# Side-chain edits in a minibinder against a halobacterial output domain

The binder covered a mixed surface of helix, strand and loop on a halobacterial output domain-containing protein from Haloarchaeobius. Histidines and acidic residues lay there beside exposed aromatic rings and stretches of backbone open to hydrogen bonding. All structures and binding effects described here came from calculation rather than experiment.

Target sequence, possibly a single domain of the protein: MAVGTSSGRHAHLSAREVETVPADVTALRHVDQLDDEAFDQFRGLVDGDTVNVQPAEEAPFEDGEVIVHTAYYRVTLR

Starting minibinder, 85 residues: PVVRVVAADHEFALRVFRRDRDGRRRELDDLTVERTGPNRFRATLADGHEVEAEVPLSLLAANGAYSNLVEDEDGNIYSFRFERV

The two are predicted to dock like this:
Amino acid sequence: MAVGTSSGRHAHLSAREVETVPADVTALRHVDQLDDEAFDQFRGLVDGDTVNVQPAEEAPFEDGEVIVHTAYYRVTLR
Amino acid sequence: PVVRVVAADHEFALRVFRRDRDGRRRELDDLTVERTGPNRFRATLADGHEVEAEVPLSLLAANGAYSNLVEDEDGNIYSFRFERV
Repeated sequence: MAVGTSSGRHAHLSAREVETVPADVTALRHVDQLDDEAFDQFRGLVDGDTVNVQPAEEAPFEDGEVIVHTAYYRVTLR
Repeated sequence: PVVRVVAADHEFALRVFRRDRDGRRRELDDLTVERTGPNRFRATLADGHEVEAEVPLSLLAANGAYSNLVEDEDGNIYSFRFERV
């Protein structure tokens, strides 16, 4: 069992297409830079799905990150 | 290898990557890249395999970055990555 505090919080990932990279972007990655887990999640995000990640700290994206893939997708972590 | 592309008075690096079916990612470095149109590029791999991609130069110039993906029939995914130099 974990010693100390273990986060049980969930994060909900979603993405929306944007026309340009926002000035407040936290990170920009090209889709080829995503590992398998992130890539699989991203494919679902592009289809409009919400992805639940637990614990939230293990989410493979940063809130406000933009992924470049034919278009620009801003990822939101809630 | 890096291929240099000029658009809107800016220079961009084009690199080509492959993600195979098991998720392994690597940059392809033994290839020839040809610009086949204003917005179109063709990469020819060492074995003669060709992949083509388009890049909207206005988006590339405005954002300093762009990627296009092409999937082949075996499930390999090729990424044409454009980044400002």

Binder strand 7 ran alongside the target's Val68 to Tyr72, while strand 8 faced target His30, Asp32, Gln33 and Phe39. Each variant was made from, and compared with, the best design so far, called the baseline. Edits always refer to binder positions.

## Around target His30 and Tyr72

S67F, in strand 7, made predicted affinity fall sharply. Ser67 had hydrogen-bonded to target His30, rested against His30 and Val68, and paired its backbone with that of Thr70. The variant could not be placed on the target with confidence. Phenylalanine lacks the hydroxyl and is far larger, so it probably both removed a polar contact and crowded the paired backbones.

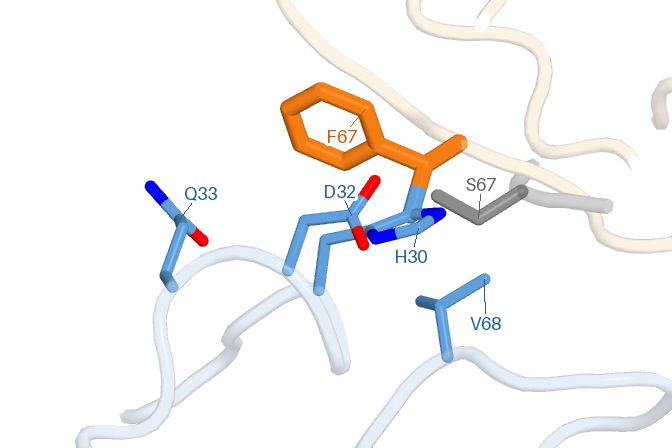
S67F is shown with target His30, Asp32, Gln33 and Val68, with the old side chain in gray, the new one in orange and target residues in blue. These views use one predicted model apiece and draw its polar contacts as dashes; a bond that most other predictions lack is treated as absent in the text.

With L59M, in helix 1, computed binding was essentially unchanged. Leu59 had leaned on target Tyr72, and methionine kept that contact while adding a hydrogen bond from its backbone. Binder Asn68 also gained a hydrogen bond to target Thr70. Either nonpolar side chain seemed to suit the ring, but the added bonds brought no clear benefit, and leucine was retained.

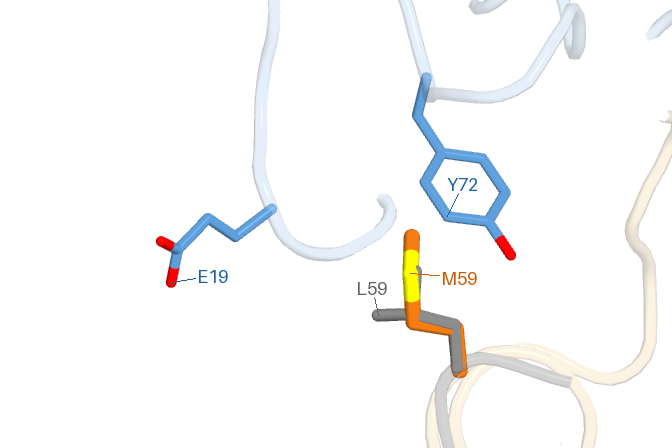
L59M is shown beside target Glu19 and Tyr72.

P56D, N63A and R81S together came out far behind in the prediction. Pro56, in a loop, had made no lasting target contact. Asn63, in helix 1, had touched target Thr20, Val21 and Tyr72, hydrogen-bonding to the Val21 backbone and to Tyr72. Arg81, in strand 8, had formed a salt bridge with target Asp32 and lain against His30 and Gln33. No reliable binding arrangement emerged, and this variant alone could not show which edit was responsible.

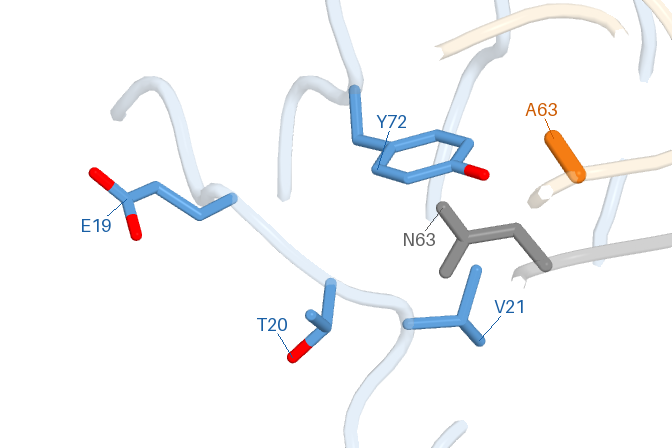
N63A is shown among target Glu19, Thr20, Val21 and Tyr72.

## Strand 8 beside target His30 and Asp32

R81S on its own made the modelled interaction much weaker, again leaving the binder's position uncertain. Serine is uncharged and probably too short to reproduce arginine's reach across target His30, Asp32 and Gln33. This edit was enough to account for the preceding result, so the effects of P56D and N63A remained unknown.

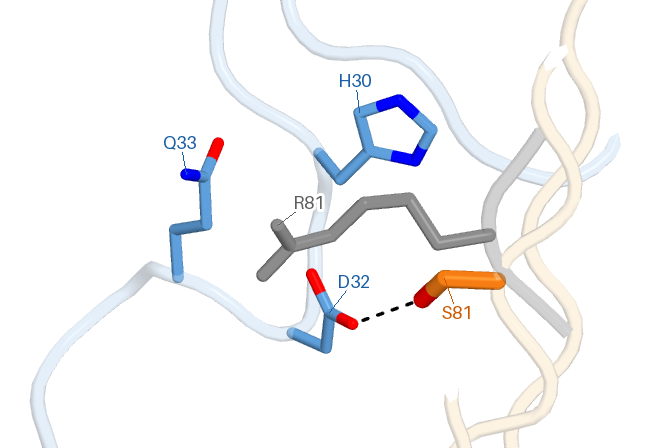
R81S is shown facing target His30, Asp32 and Gln33.

Computed binding also went down steeply with R81G, and no dependable complex was obtained. Glycine removed the side chain that had paired with target Asp32, and it generally makes a strand less stable. Since serine had fared similarly, the loss of arginine's contacts was the simpler explanation.

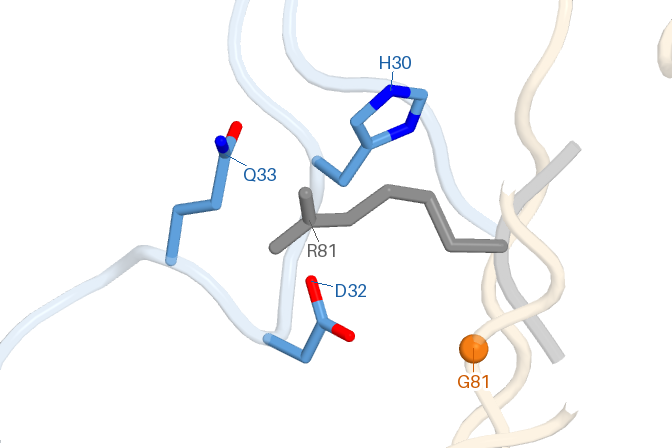
R81G is shown with target His30, Asp32 and Gln33.

E83D, two positions along the strand, raised predicted affinity. Glu83 had only rested against target His30, whereas Asp83 kept that contact and added a hydrogen bond to it. The charge was the same, so the shorter side chain probably placed its carboxylate better for the imidazole ring. The edit entered the baseline.

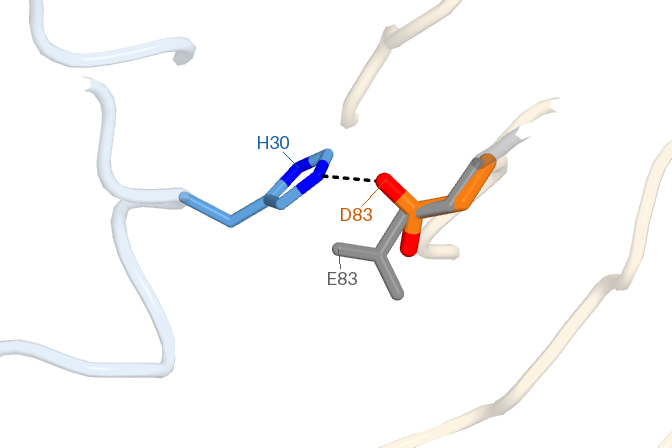
E83D is shown next to target His30.

## Target Thr70, target Phe39 and the binder's C terminus

Y66V, in strand 7, was expected to hurt binding severely. Tyr66 had lain against target Thr70 and hydrogen-bonded to its backbone, and the valine variant found no well-defined position. Valine usually suits strands, so the likelier cause was its inability to replace the broad ring and its hydroxyl.

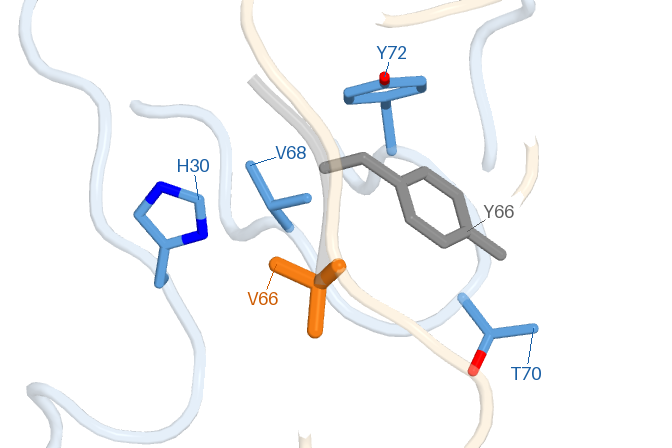
Y66V, laid onto the earlier design's pose, is shown with target His30, Val68, Thr70 and Tyr72.

The modelled interaction got weaker with I77V, in strand 8. Ile77 had pressed against target Phe39, but valine, one carbon smaller, made no consistent target contact. Binder Arg25 also stopped touching target Leu34. The shorter side chain apparently could not reach the aromatic ring, and isoleucine stayed.

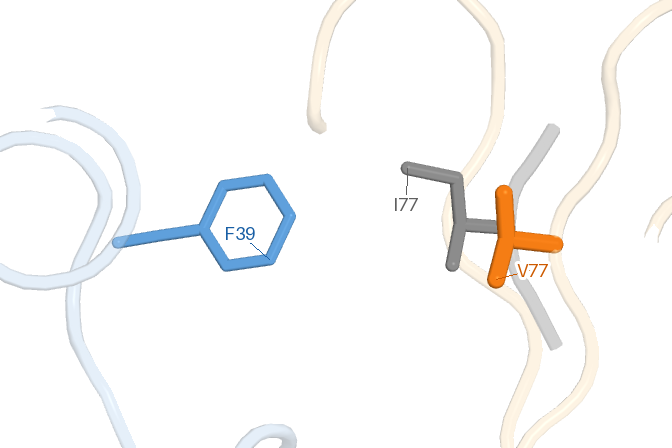
I77V is shown near target Phe39.

V85Q, at the binder's C terminus, came out far behind in the prediction, with no trustworthy placement on the target. Val85 had made no persistent target contact, so the interface offered no explanation for so large an effect.

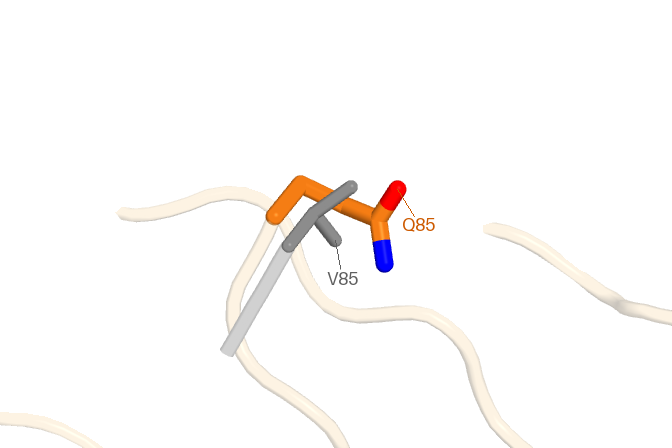
V85Q is laid onto the earlier design's pose, with no target residue close enough to be drawn.

## Strand 7 and the edges of the interface

Combining Y66F, S67I and R81V lowered predicted affinity greatly and left the binding arrangement unresolved. The edits removed the Tyr66 hydroxyl near target Thr70, the Ser67 hydroxyl at His30 and the Arg81 charge at Asp32. Each exchanged a polar group for a nonpolar one, but their effects could not be separated. In particular, the variant did not show whether phenylalanine alone could serve at position 66.

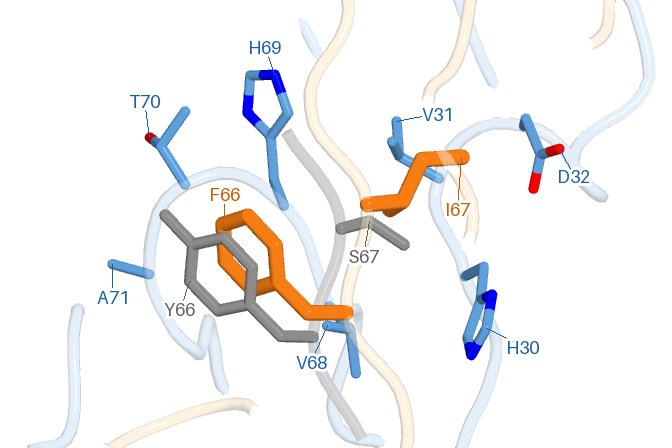
S67I and Y66F are shown with target His30 to Asp32 and Val68 to Ala71.

With A65H, in strand 7, computed binding went up. Ala65 had used only its backbone, in a hydrogen bond to target Tyr72. Histidine gave up that bond and instead settled against target Val68 and Tyr72. Nearby, binder Asn63 gained a bond from its backbone to Tyr72 but lost its contacts with target Thr20 and Val21. Binder Ser67 gained backbone hydrogen bonds to target His69, including a pairing of the two main chains. The ring probably filled space that alanine had left empty and favored closer strand pairing. A65H was carried forward.

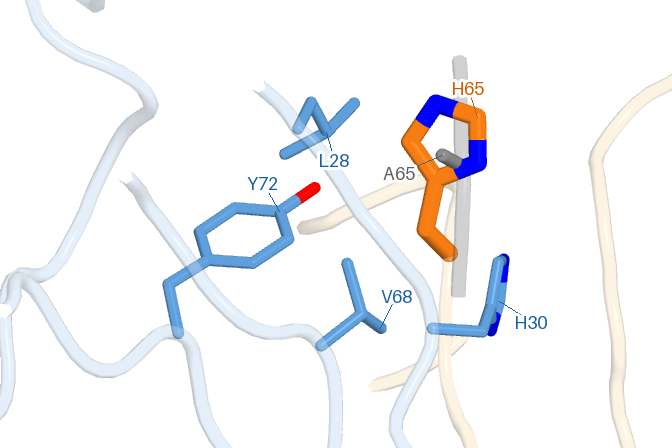
A65H is shown among target Leu28, His30, Val68 and Tyr72.

V85Q, made again on this new baseline, left predicted affinity about level and was not adopted. Neither valine nor glutamine held a contact with the target. The contrast with the earlier result might have reflected the changed background or variability in the prediction, and it cast doubt on any real need for valine here.

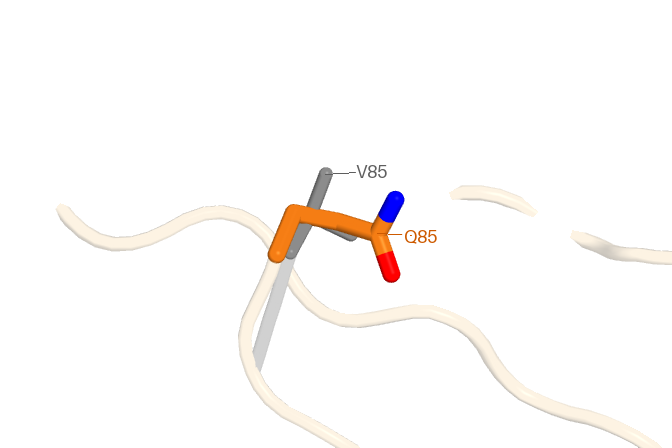
V85Q is shown with no target residue near enough to be drawn.

D30N, F82Y and V85Q together strengthened the modelled interaction, and all three joined the baseline. Binder loop positions 30 and 85 had no sustained target contact before or after, while residue 82, in strand 8, only grazed target His30 as either phenylalanine or tyrosine. The contacts did not explain the gain. V85Q alone had been neutral on the same baseline, but the contributions of D30N and F82Y were not isolated.

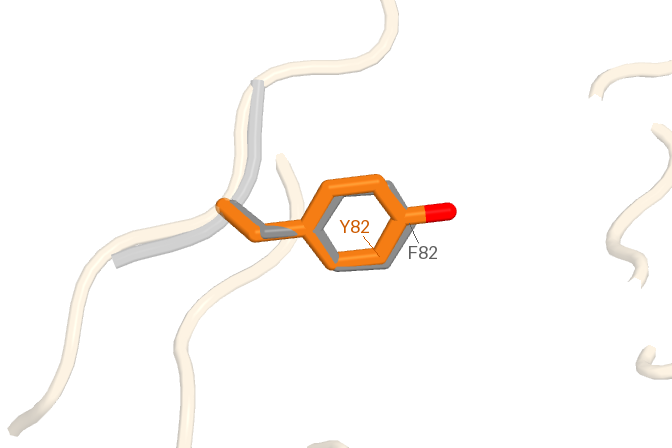
F82Y is shown with no target residue close enough to appear.

Y66T sent computed binding far down, and the binder could no longer be positioned reliably. In this baseline, Tyr66 rested on target Thr70 without its earlier hydrogen bond. Threonine offered a hydroxyl but, like valine, was short and branched. The two results suggested that the size of the ring mattered more than simply having a hydroxyl.

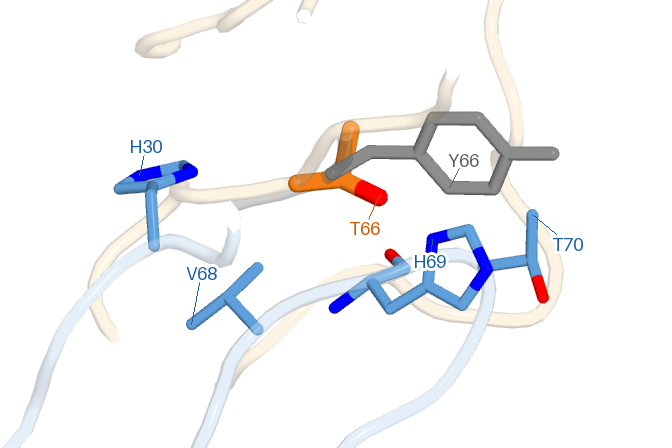
Y66T, laid onto the earlier design's pose, is shown with target His30, Val68, His69 and Thr70.

## Across target Asp32 and Phe39

R81K was expected to hurt binding badly, and it yielded no convincing complex. Lysine kept the positive charge that had complemented target Asp32, so charge alone appeared insufficient. Arginine's longer reach and flat guanidinium group probably let it form the salt bridge while also lying against His30 and Gln33, which serine, glycine and lysine could not match.

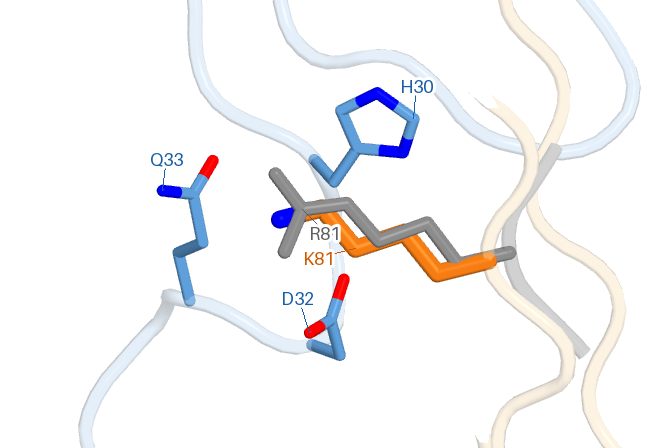
R81K is shown opposite target His30, Asp32 and Gln33.

Predicted affinity fell with I77L. Leucine still touched target Phe39, as isoleucine had, so no lost contact explained the decline. Taken with the valine result, this suggested a need for both length and shape: isoleucine reached the ring and also had the branching near the backbone that strands favor.

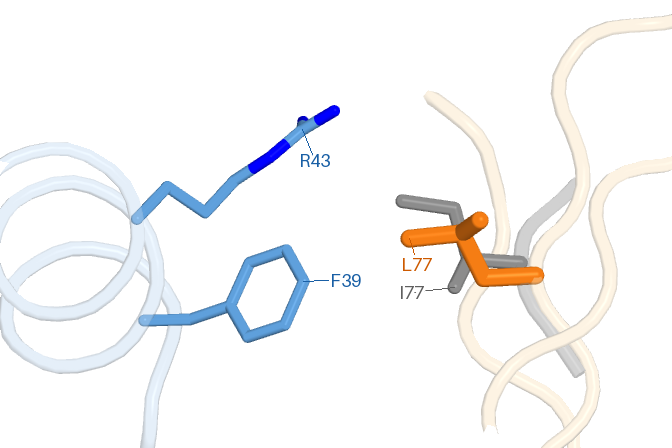
I77L is shown with target Phe39 and Arg43.

The variant carrying H65Q, L69M and R81Y came out far behind in the prediction, and its position on the target was uncertain. Binder His65 had contacted target Val68 and Tyr72, and binder Leu69, also in strand 7, had nestled against target Val31, Phe39 and His69. Losing the Arg81 salt bridge to Asp32 could have been sufficient, given the single edits there, but none of these three substitutions was tested alone.

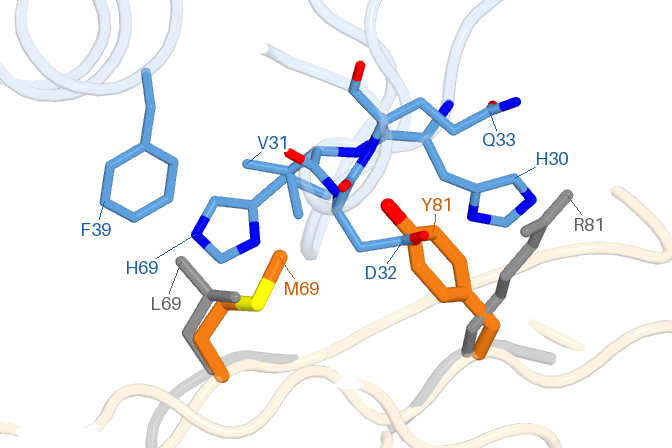
L69M and R81Y, laid onto the earlier design's pose, are shown with target His30 to Gln33, Phe39 and His69.

F17M, R19P and S67M together made the modelled interaction much weaker, although a complex could still be described. In strand 2, Met17 only brushed target Asp32, where Phe17 had made firm contact. Pro19 touched Asp32 but lacked Arg19's hydrogen bond to the target Leu34 backbone and its contact with Phe39. Met67 kept the backbone pairing with target His69 and Thr70 and pressed on His30, Val31, Asp32 and His69, but lost serine's hydrogen bond to His30 and the additional backbone bond to His69.

Elsewhere, binder Leu69 and Ile77 lost target Phe39, and His65 lost Tyr72. New contacts from binder Arg21 to Phe39, His65 to Leu28 and Ser79 to Asp32 did not compensate. Proline may have distorted its strand and methionine may have crowded the interface, but no single edit could be blamed.

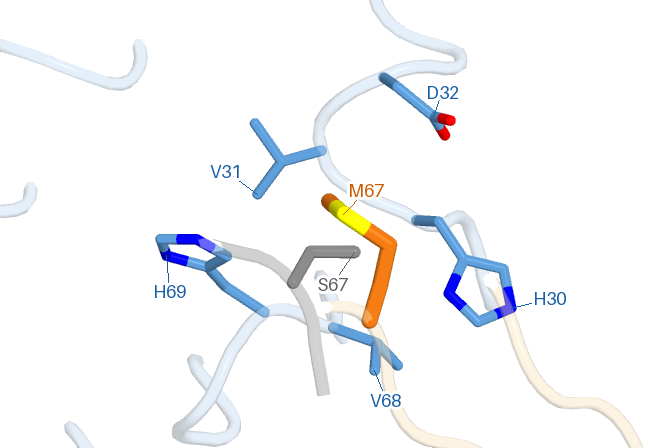
S67M is shown with target His30, Val31, Asp32, Val68 and His69.

## The resulting complex

The best design overall carried D30N, A65H, F82Y, E83D and V85Q. It came out far ahead of the starting design in the prediction, and its interface was modelled with confidence.

Final sequence: PVVRVVAADHEFALRVFRRDRDGRRRELDNLTVERTGPNRFRATLADGHEVEAEVPLSLLAANGHYSNLVEDEDGNIYSFRYDRQ

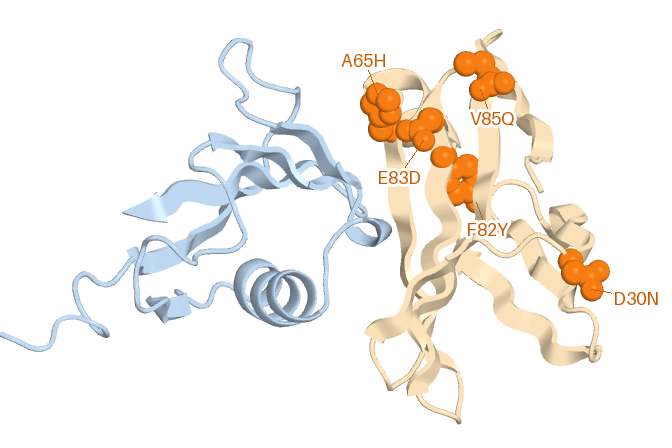
The whole final complex is shown with the target in pale blue, the binder in pale orange and the side chains that differ from the start as orange spheres.

## What the target wants from a binder

The predictions favored a strand 7 that paired with the backbone of target His69 and Thr70. Along it, they preferred histidine to alanine at position 65, against Val68 and Tyr72, a large tyrosine at 66 over Thr70, and a small, polar serine at 67 to bond with His30. On strand 8, they favored arginine at 81 for target Asp32, aspartate at 83 for His30 and isoleucine at 77 for Phe39. Binder Phe17, Arg19, Arg25, Asn63 and Leu69 also contributed contacts, although none was edited alone.

The predictions argued against bulk at position 67, short branched residues at 66, valine or leucine at 77, and any of the tested replacements for Arg81, even lysine. Position 59 accepted leucine or methionine, while the gain from the combined edits at 30, 82 and 85 remained unexplained. At the main contacts, predicted binding depended on the length and shape of a side chain as well as on its charge or hydrophobicity.